Designing a minibinder against an SCP2 domain-containing protein

The site on this SCP2 domain-containing protein poses a problem of mixed chemistry. Its largely helical surface sets nonpolar side chains, which are best shielded from water, beside charged and polar groups, which need water or a partner. A helical minibinder of 76 residues has to accommodate both.

Target sequence, possibly a single domain of the protein: MGSSSFRSPQEFREVIDQIFGLMDGDEMGPQLRDADVPQRFEFEDLDLVVNVRAARPDEDGRYIVWEWTDDVDWEPKVRMEMSSETANKYFQGKENIAMAIARRRIKTGGDIKAALALIPVVKPVYARYVDLVEREYPHLKV

Starting binder: SEEERREVRRRAEELVEEIRRIMEEMKGHDASIYLEQVREVENAGDEASPEERYEALRLLPEAARAYKERLERRAQ

Computed backbone of the complex, before any changes:
């Protein structure tokens, strides 16, 4: 297993939590909640799993909810497995997602087209990730 | 073989044109990220085989159509 540019799995979680936090805002959140595409992401090199879903009606103030767990009581519509390095490159524009899937750097299951259809909605995330890396995590720059 | 490679390239070109047509149907909406992905796949050169490029492009028309359908539902 190649080494990760992330200093620890906790650092990866901190970065990804900030990205999901942006998605859970008024700019992107309403469309993500309406789309209702439950997704599971696995990062084998760090032994981490995160599950993301639309907020339920009783989860006031939220559009999406994510949980760092192997164990949820619902079925994801889409599953994706990748290394933390692939994720880092993807968010910095150094990894084409369609090519990554075709070359199996991202392993997928379920209705991947539903997840790919959300890319235009979350487009603002890419610039925000690059800004975050440049300011707070320069060791992640690719 | 050469003939297999030529046929895969032809099929990939057909998918690229389908994607471009779908993008034209969504004028007025920012879906440029799909076009960026198409250009990157077309420009992969020796990094990717024709088969890999075809597989990469195969999902994009369906993703673009799904996005278009969501926009139409949201406009209601």
């Amino acid at each position: 297993m190649g080494s990760s540019s992330f200093r620890s799995p906790q650092e990866f979680r901190e970065v990804i939590d900030q990205i999901f936090g942006l998605m859970d805002g008024d700019e992107m959140g309403p469309q993500l909640r309406d789309a209702d595409v439950p997704q599971r992401f696995e990062f084998e090199d760090l032994d981490l799993v995160v599950n993301v879903r639309a907020a339920r009606p009783d989860e006031d103030g939220r559009y999406i909810v994510w949980e760092w767990t192997d164990d949820v009581d619902w079925e994801p519509k889409v599953r994706m497995e990748m290394s933390s390095e692939t994720a880092n490159k993807y968010f910095q524009g150094k990894e084409n997602i369609a090519m990554a899937i075709a070359r199996r750097r991202i392993k997928t299951g379920g209705d991947i087209k539903a997840a790919l259809a959300l890319i235009p909605v979350v487009k603002p995330v890419y610039a925000r990730y690059v800004d975050l890396v440049e300011r707070e995590y320069p060791h992640l720059k690719v | 073989s050469e003939e297999e490679r030529r046929e895969v390239r032809r099929r990939a070109e057909e998918l690229v044109e389908e994607i471009r047509r779908i993008m034209e149907e969504m004028k007025g909406h920012d879906a440029s990220i799909y076009l960026e992905q198409v250009r990157e796949v077309e420009n992969a050169g020796d990094e990717a085989s024709p088969e890999e490029r075809y597989e990469a492009l195969r999902l994009l028309p369906e993703a673009a159509r799904a996005y278009k359908e969501r926009l139409e539902r949201r406009a209601q």

All structures and effects on binding here are a prediction model's presumably sensible estimates, and none has been measured. Each candidate is made from the best design so far, called the reference, and compared with it; the starting binder is the first reference. Residues numbered above 76 belong to the target, and lower numbers belong to the binder unless marked as the target's.

1. Problem: What follows from changing alanine 56 to lysine in the binder's third helix? Solution: The modelled interaction gets weaker, and the reference stands. Ala56 rests against target Ala98 and Met99, whereas lysine reaches Ile101 and Ala102 instead. Nearby, Glu47 replaces Glu52 in a salt bridge to Arg103. A long, charged side chain probably fits poorly where a methyl group meets nonpolar surface.

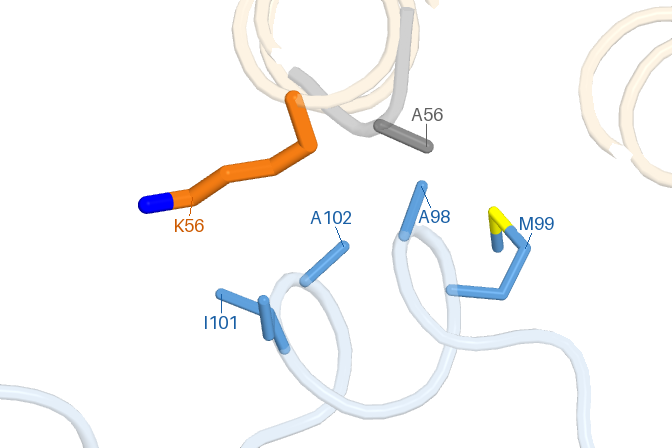
Alanine 56 to lysine beside target Ala98, Met99, Ile101 and Ala102, with the old side chain gray, the new one orange and target residues blue. The close-ups each come from a single predicted structure, whose polar contacts are dashed; only those that persist from model to model count as bonds in the text.

2. Problem: How does the binder fare with alanine 63 to leucine and tyrosine 67 to glutamine together? Solution: It is far less likely to bind, by the model. In the reference, Ala63 touches target Leu116, and Tyr67 lies against Ala117 and Pro120. The candidate cannot be placed reliably on the target, so its contacts are unknown. Crowding at 63 and loss of the ring at 67 are both plausible causes.

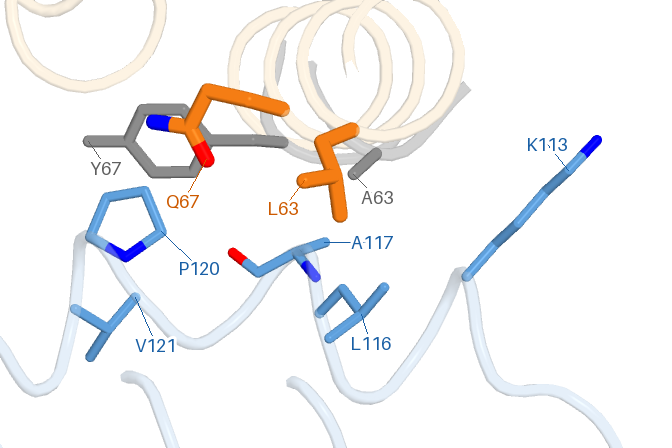
Alanine 63 to leucine and tyrosine 67 to glutamine, with target Leu116, Ala117 and Pro120.

3. Problem: What does tyrosine 67 to isoleucine do alone? Solution: The change is predicted to be very damaging. Isoleucine still meets Ala117 and Pro120, although Leu59 loses Ile112 and Arg74 loses target Gln31. Nonpolar character alone seems insufficient: the flat ring may cover this patch in a way that a shorter, branched side chain cannot.

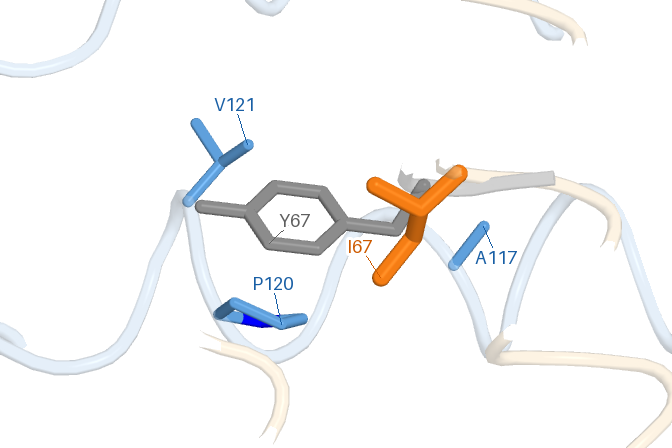
Tyrosine 67 to isoleucine, with target Ala117, Pro120 and Val121.

4. Problem: How does alanine 66 to phenylalanine compare with the reference? Solution: The two are about level by the score, so alanine stays. Ala66 only grazes Ala117, while the ring lies against Lys113, Ala114 and Ala117; elsewhere, Leu59 loses Ile112. There is apparently room for bulk here, but the added contact brings no predicted gain.

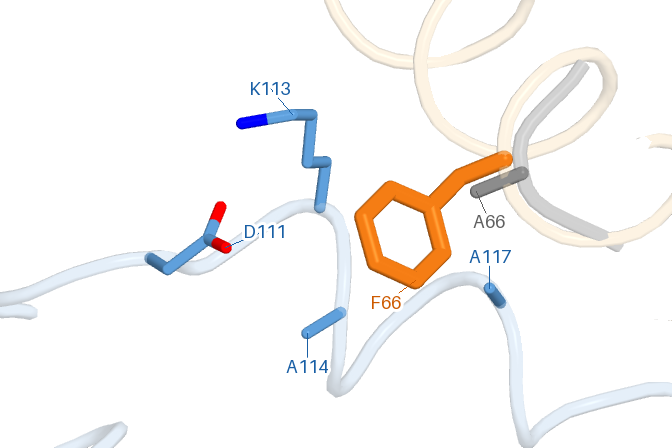
Alanine 66 to phenylalanine, with target Lys113, Ala114 and Ala117.

5. Problem: What comes of two loop changes, glycine 28 to aspartate and glycine 45 to leucine? Solution: The modelled interaction is essentially unchanged, and neither is kept. Neither position holds a lasting contact with the target before or after, which probably explains the indifference, although Asp30 now touches Pro120.

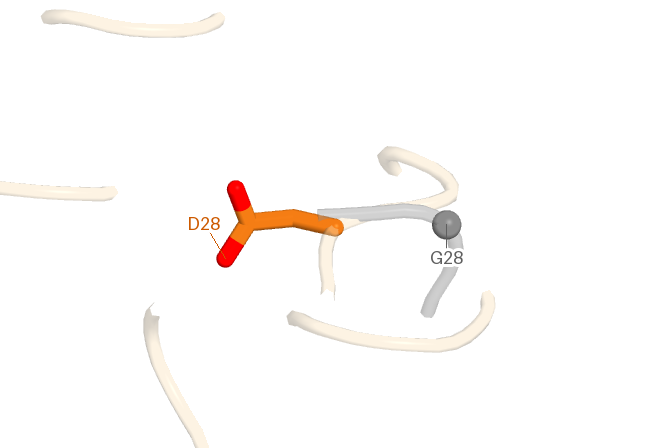
Glycine 28 to aspartate, with no target residue near enough to draw.

6. Problem: Near the binder's end, what is the effect of arginine 74 to histidine? Solution: It is predicted to be tolerated, without displacing the reference. Arg74 touches target Gln31 and forms a salt bridge with target Asp34; histidine simply rests against that aspartate. The polar links from Asp30 and Ser32 to Lys123 also disappear, suggesting that these pairings add little, perhaps because water competes for them.

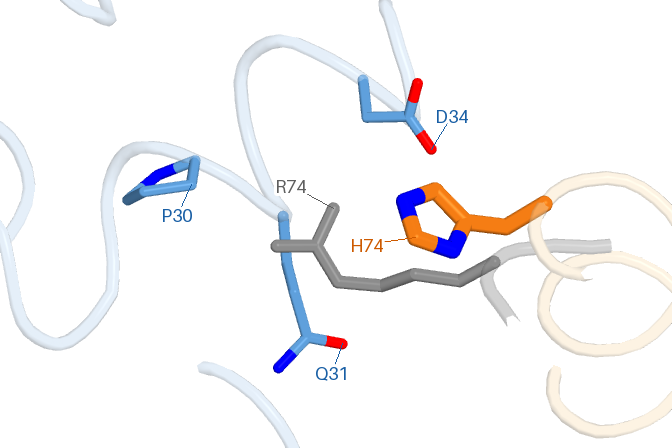
Arginine 74 to histidine, with target Pro30, Gln31 and Asp34.

7. Problem: What happens when leucine 60 to tryptophan accompanies arginine 70 to valine? Solution: The candidate is about as likely to bind, by the model, and is set aside. Tryptophan keeps leucine's contact with Ala98 and adds Ile97 and Leu116, while valine touches target Ala35 as arginine does. Both changes may be neutral, or their effects may cancel.

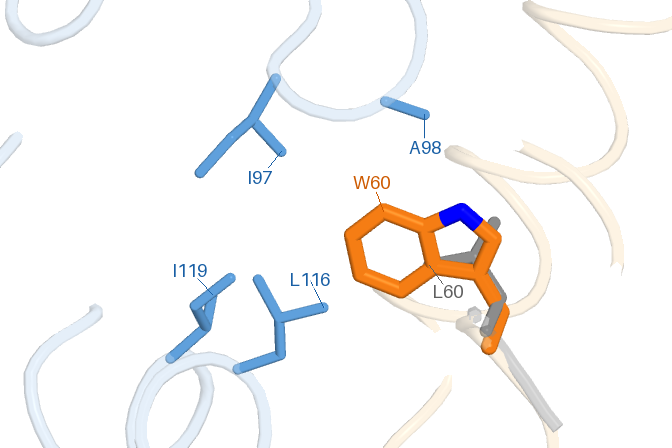
Leucine 60 to tryptophan, with target Ile97, Ala98, Leu116 and Ile119.

8. Problem: In the second helix, what does serine 32 to glycine do? Solution: The modelled interaction holds roughly steady, and serine remains. Its hydrogen bond to Lys123 vanishes in the candidate, along with some packing by Ile33 and Leu59. As in candidate 6, that hydrogen bond appears dispensable.

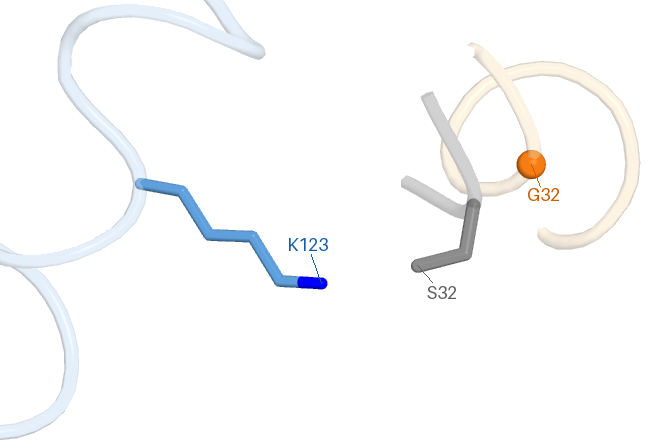
Serine 32 to glycine, with target Lys123.

9. Problem: How does arginine 70 to leucine fare? Solution: This candidate is superior by the score and becomes the reference. Both side chains touch target Ala35, but Leu59 now meets Ala98 in place of Ile112, Ala66 reaches Lys113, and Arg74 settles against target Asp34. Leucine may suit a nonpolar neighbour while supporting the helix. Valine, which brings no gain in candidate 7, is less suited to helices, though a second change clouds that comparison.

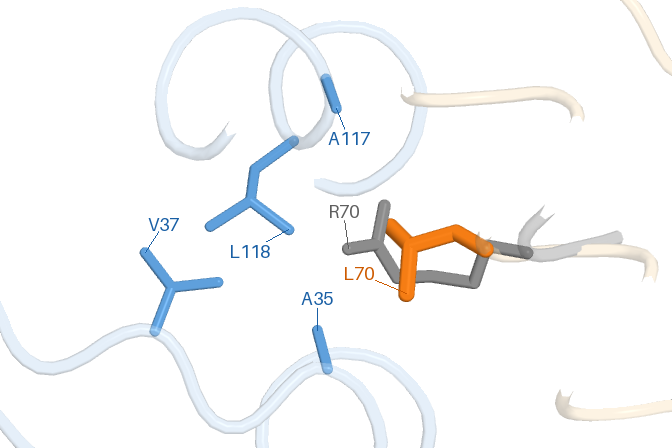
Arginine 70 to leucine, with target Ala35, Val37, Ala117 and Leu118.

10. Problem: With Leu70 in place, what follows from glutamate 55 to methionine? Solution: The change is predicted to be neutral and is not kept. Either side chain only brushes Ala102, and no other contact shifts. The position seems too peripheral for the loss of charge to matter.

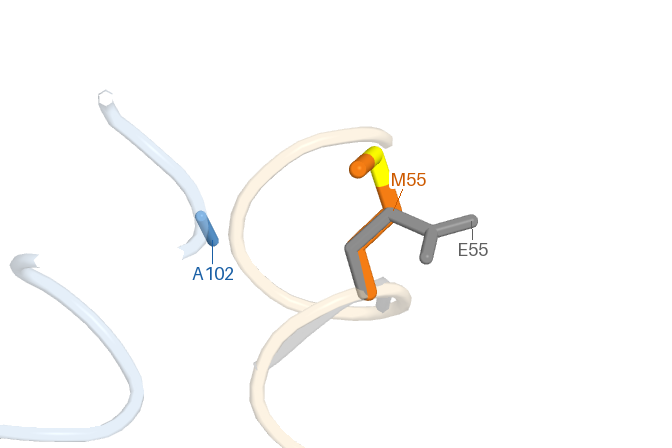
Glutamate 55 to methionine, with target Ala102.

11. Problem: What is the effect of arginine 74 to leucine? Solution: By the score, the candidate roughly ties with the reference, which stays. Leucine keeps contact with target Gln31 and Asp34 but cannot form the salt bridge, while Arg73 gains a hydrogen bond to the backbone of that aspartate. Again the charge at 74 looks optional.

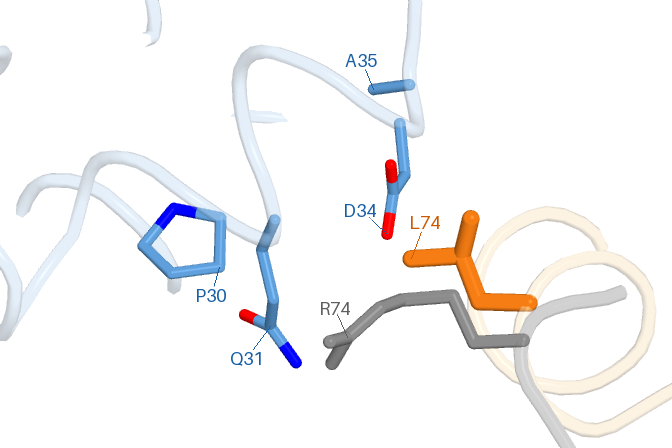
Arginine 74 to leucine, with target Gln31, Asp34 and Ala35.

12. Problem: What comes of changing the binder's tyrosine 34 to alanine? Solution: The modelled interaction gets much weaker. Tyr34 forms a hydrogen bond to the backbone of Leu116 and lies against Pro120; alanine keeps no stable contact. Leu59, Ala66 and Arg74 also lose contacts, while Ile33 and Tyr67 gain some. Tyrosine probably serves as an anchor, combining a broad nonpolar ring with a hydroxyl that helps fix its position.

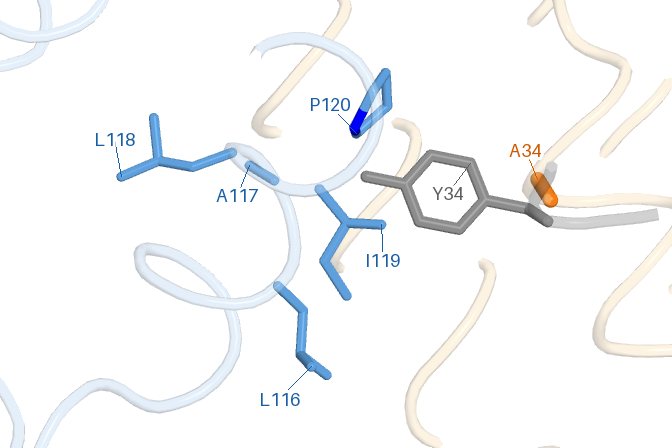
Tyrosine 34 to alanine, with target Leu116, Ile119 and Pro120.

13. Problem: How does the design respond to alanine 66 to aspartate? Solution: It is inferior by the score. Simple contact with Lys113 becomes a salt bridge, the hydrogen bonds around Asn96 rearrange, and Glu52 loses its packing against Arg103. Since phenylalanine is tolerated here, size is an unlikely cause. Aspartate's low helix preference, or the cost of stripping water from its charge, may outweigh the new pairing.

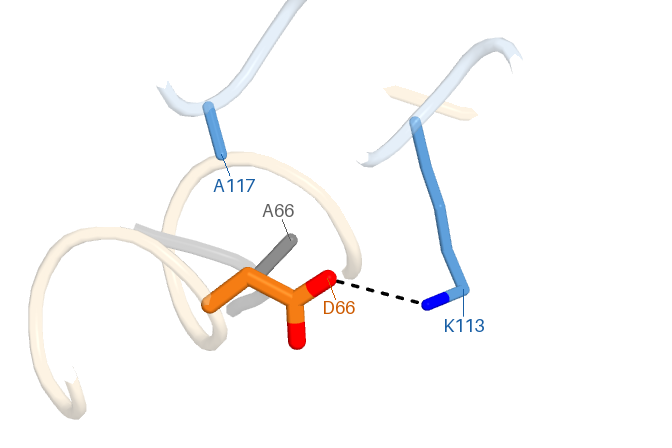
Alanine 66 to aspartate, with target Lys113 and Ala117.

14. Problem: What does alanine 56 to leucine do? Solution: It makes binding far less likely, by the model. Leucine keeps Ala98 but exchanges Met99 for Ala102, and Leu59 loses its own contact with Ala98. With both lysine and leucine disfavoured, the likely trouble is size: the helix seems to lie too close to the target for a large side chain.

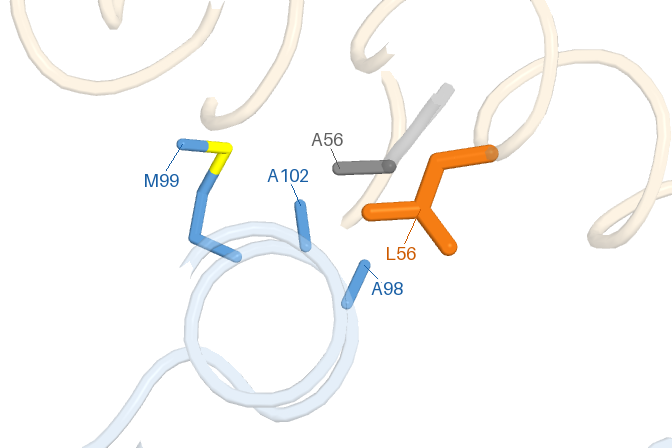
Alanine 56 to leucine, with target Ala98, Met99 and Ala102.

15. Problem: What results from proline 61 to leucine together with alanine 63 to glycine? Solution: The pair is predicted to be advantageous, and both enter the reference. Position 61 has no persistent target contact in either form. Ala63 presses on Leu116, whereas glycine only skims Lys113, Leu116 and Ala117. Meanwhile Ile33 gains Lys123, Tyr34 gains Ile119 and Glu55 gains Ala102. Removing proline may regularize the helix, and glycine may allow a closer approach, but neither change can be credited alone.

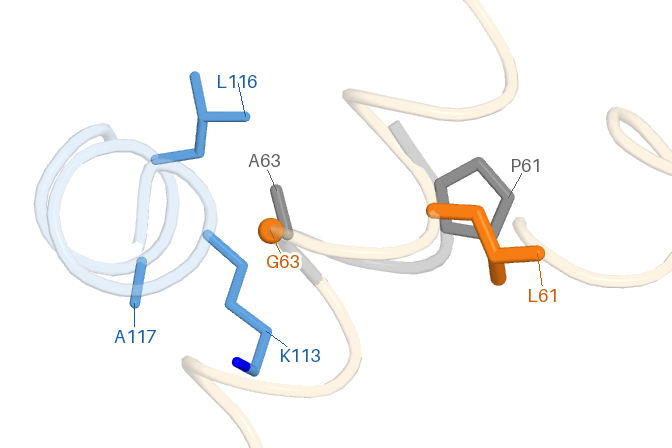
Proline 61 to leucine and alanine 63 to glycine, with target Lys113, Leu116 and Ala117.

16. Problem: How does glutamine 37 to leucine compare with this reference? Solution: The modelled interaction gets stronger, and leucine is carried forward. It preserves glutamine's packing against Asn96 and the backbone hydrogen bond to it, which needs no particular side chain at 37. It also reaches Ile119, and this added nonpolar contact is the likely source of the gain.

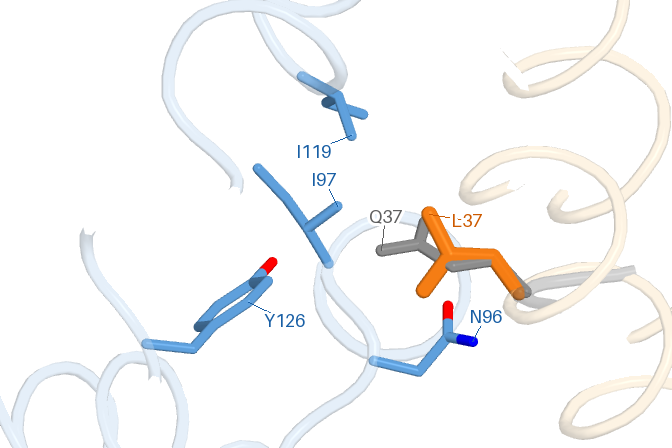
Glutamine 37 to leucine, with target Asn96, Ile97, Ile119 and Tyr126.

17. Problem: What follows from alanine 64 to leucine combined with arginine 74 to alanine? Solution: The pair is predicted to be tolerated, but the reference stands. Position 64 has no regular partner on the target either way, and Ala74 gives up arginine's hydrogen bond and packing with target Gln31. Asp30 replaces Glu36 in a salt bridge to Lys123, suggesting that this lysine readily swaps partners.

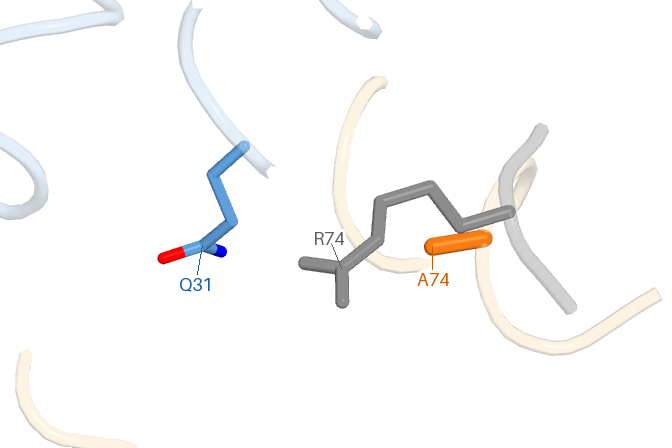
Arginine 74 to alanine, with target Gln31.

18. Problem: What does arginine 74 to alanine do by itself? Solution: Binding is about equally likely, by the model, and the change is not adopted. The contacts with target Gln31 again disappear, with nothing else shifting. This argues against a gain at 64 masking a loss at 74 in the previous candidate.

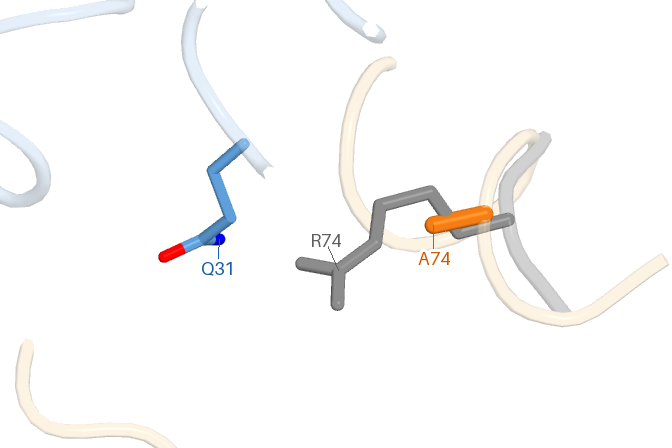
Arginine 74 to alanine as a single change, beside target Gln31.

19. Problem: How does serine 32 to aspartate fare? Solution: It is on a par with the reference by the score, so serine stays. Ser32 makes only glancing contact with Lys123. Aspartate forms no lasting contact despite its complementary charge, and Glu36 loses its salt bridge to that lysine. Placing opposite charges near each other does not ensure that they pair.

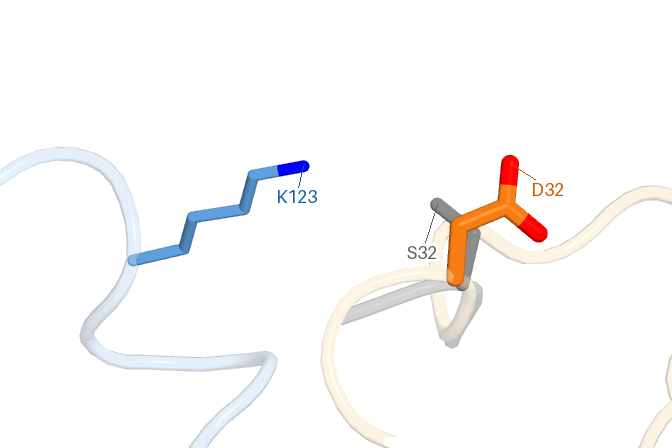
Serine 32 to aspartate, with target Lys123.

The best design is candidate 16, which has a confidently predicted interface and is far superior to the start by the score. It carries glutamine 37 to leucine, proline 61 to leucine, alanine 63 to glycine and arginine 70 to leucine.

Final binder: SEEERREVRRRAEELVEEIRRIMEEMKGHDASIYLELVREVENAGDEASPEERYEALRLLLEGARAYKELLERRAQ

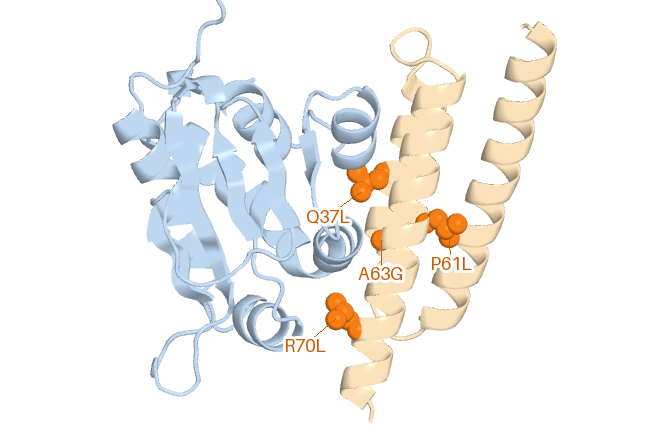
The whole final complex, with the target pale blue, the binder pale orange and side chains that differ from the start as orange spheres.

The predictions favor a close, largely nonpolar fit made by the binder's second and third helices. They favor tyrosines at 34 and 67, both against target Pro120, with Tyr34 also bonding to the backbone of Leu116. Leucine suits position 37, beside Asn96 and Ile119, and position 70, beside target Ala35. Position 56 is best kept small against Ala98 and Met99, and glycine at 63 is favored in combination with leucine at 61. Ile33, Val41 and Leu59 add nonpolar contacts, though no candidate changes them.

Positions 32, 55 and 74 accept the substitutions tried with little predicted effect, and extra contacts or salt bridges do not by themselves strengthen the modelled interaction. The predictions argue against bulk at 56, aspartate at 66, and replacing either anchoring tyrosine with a smaller side chain.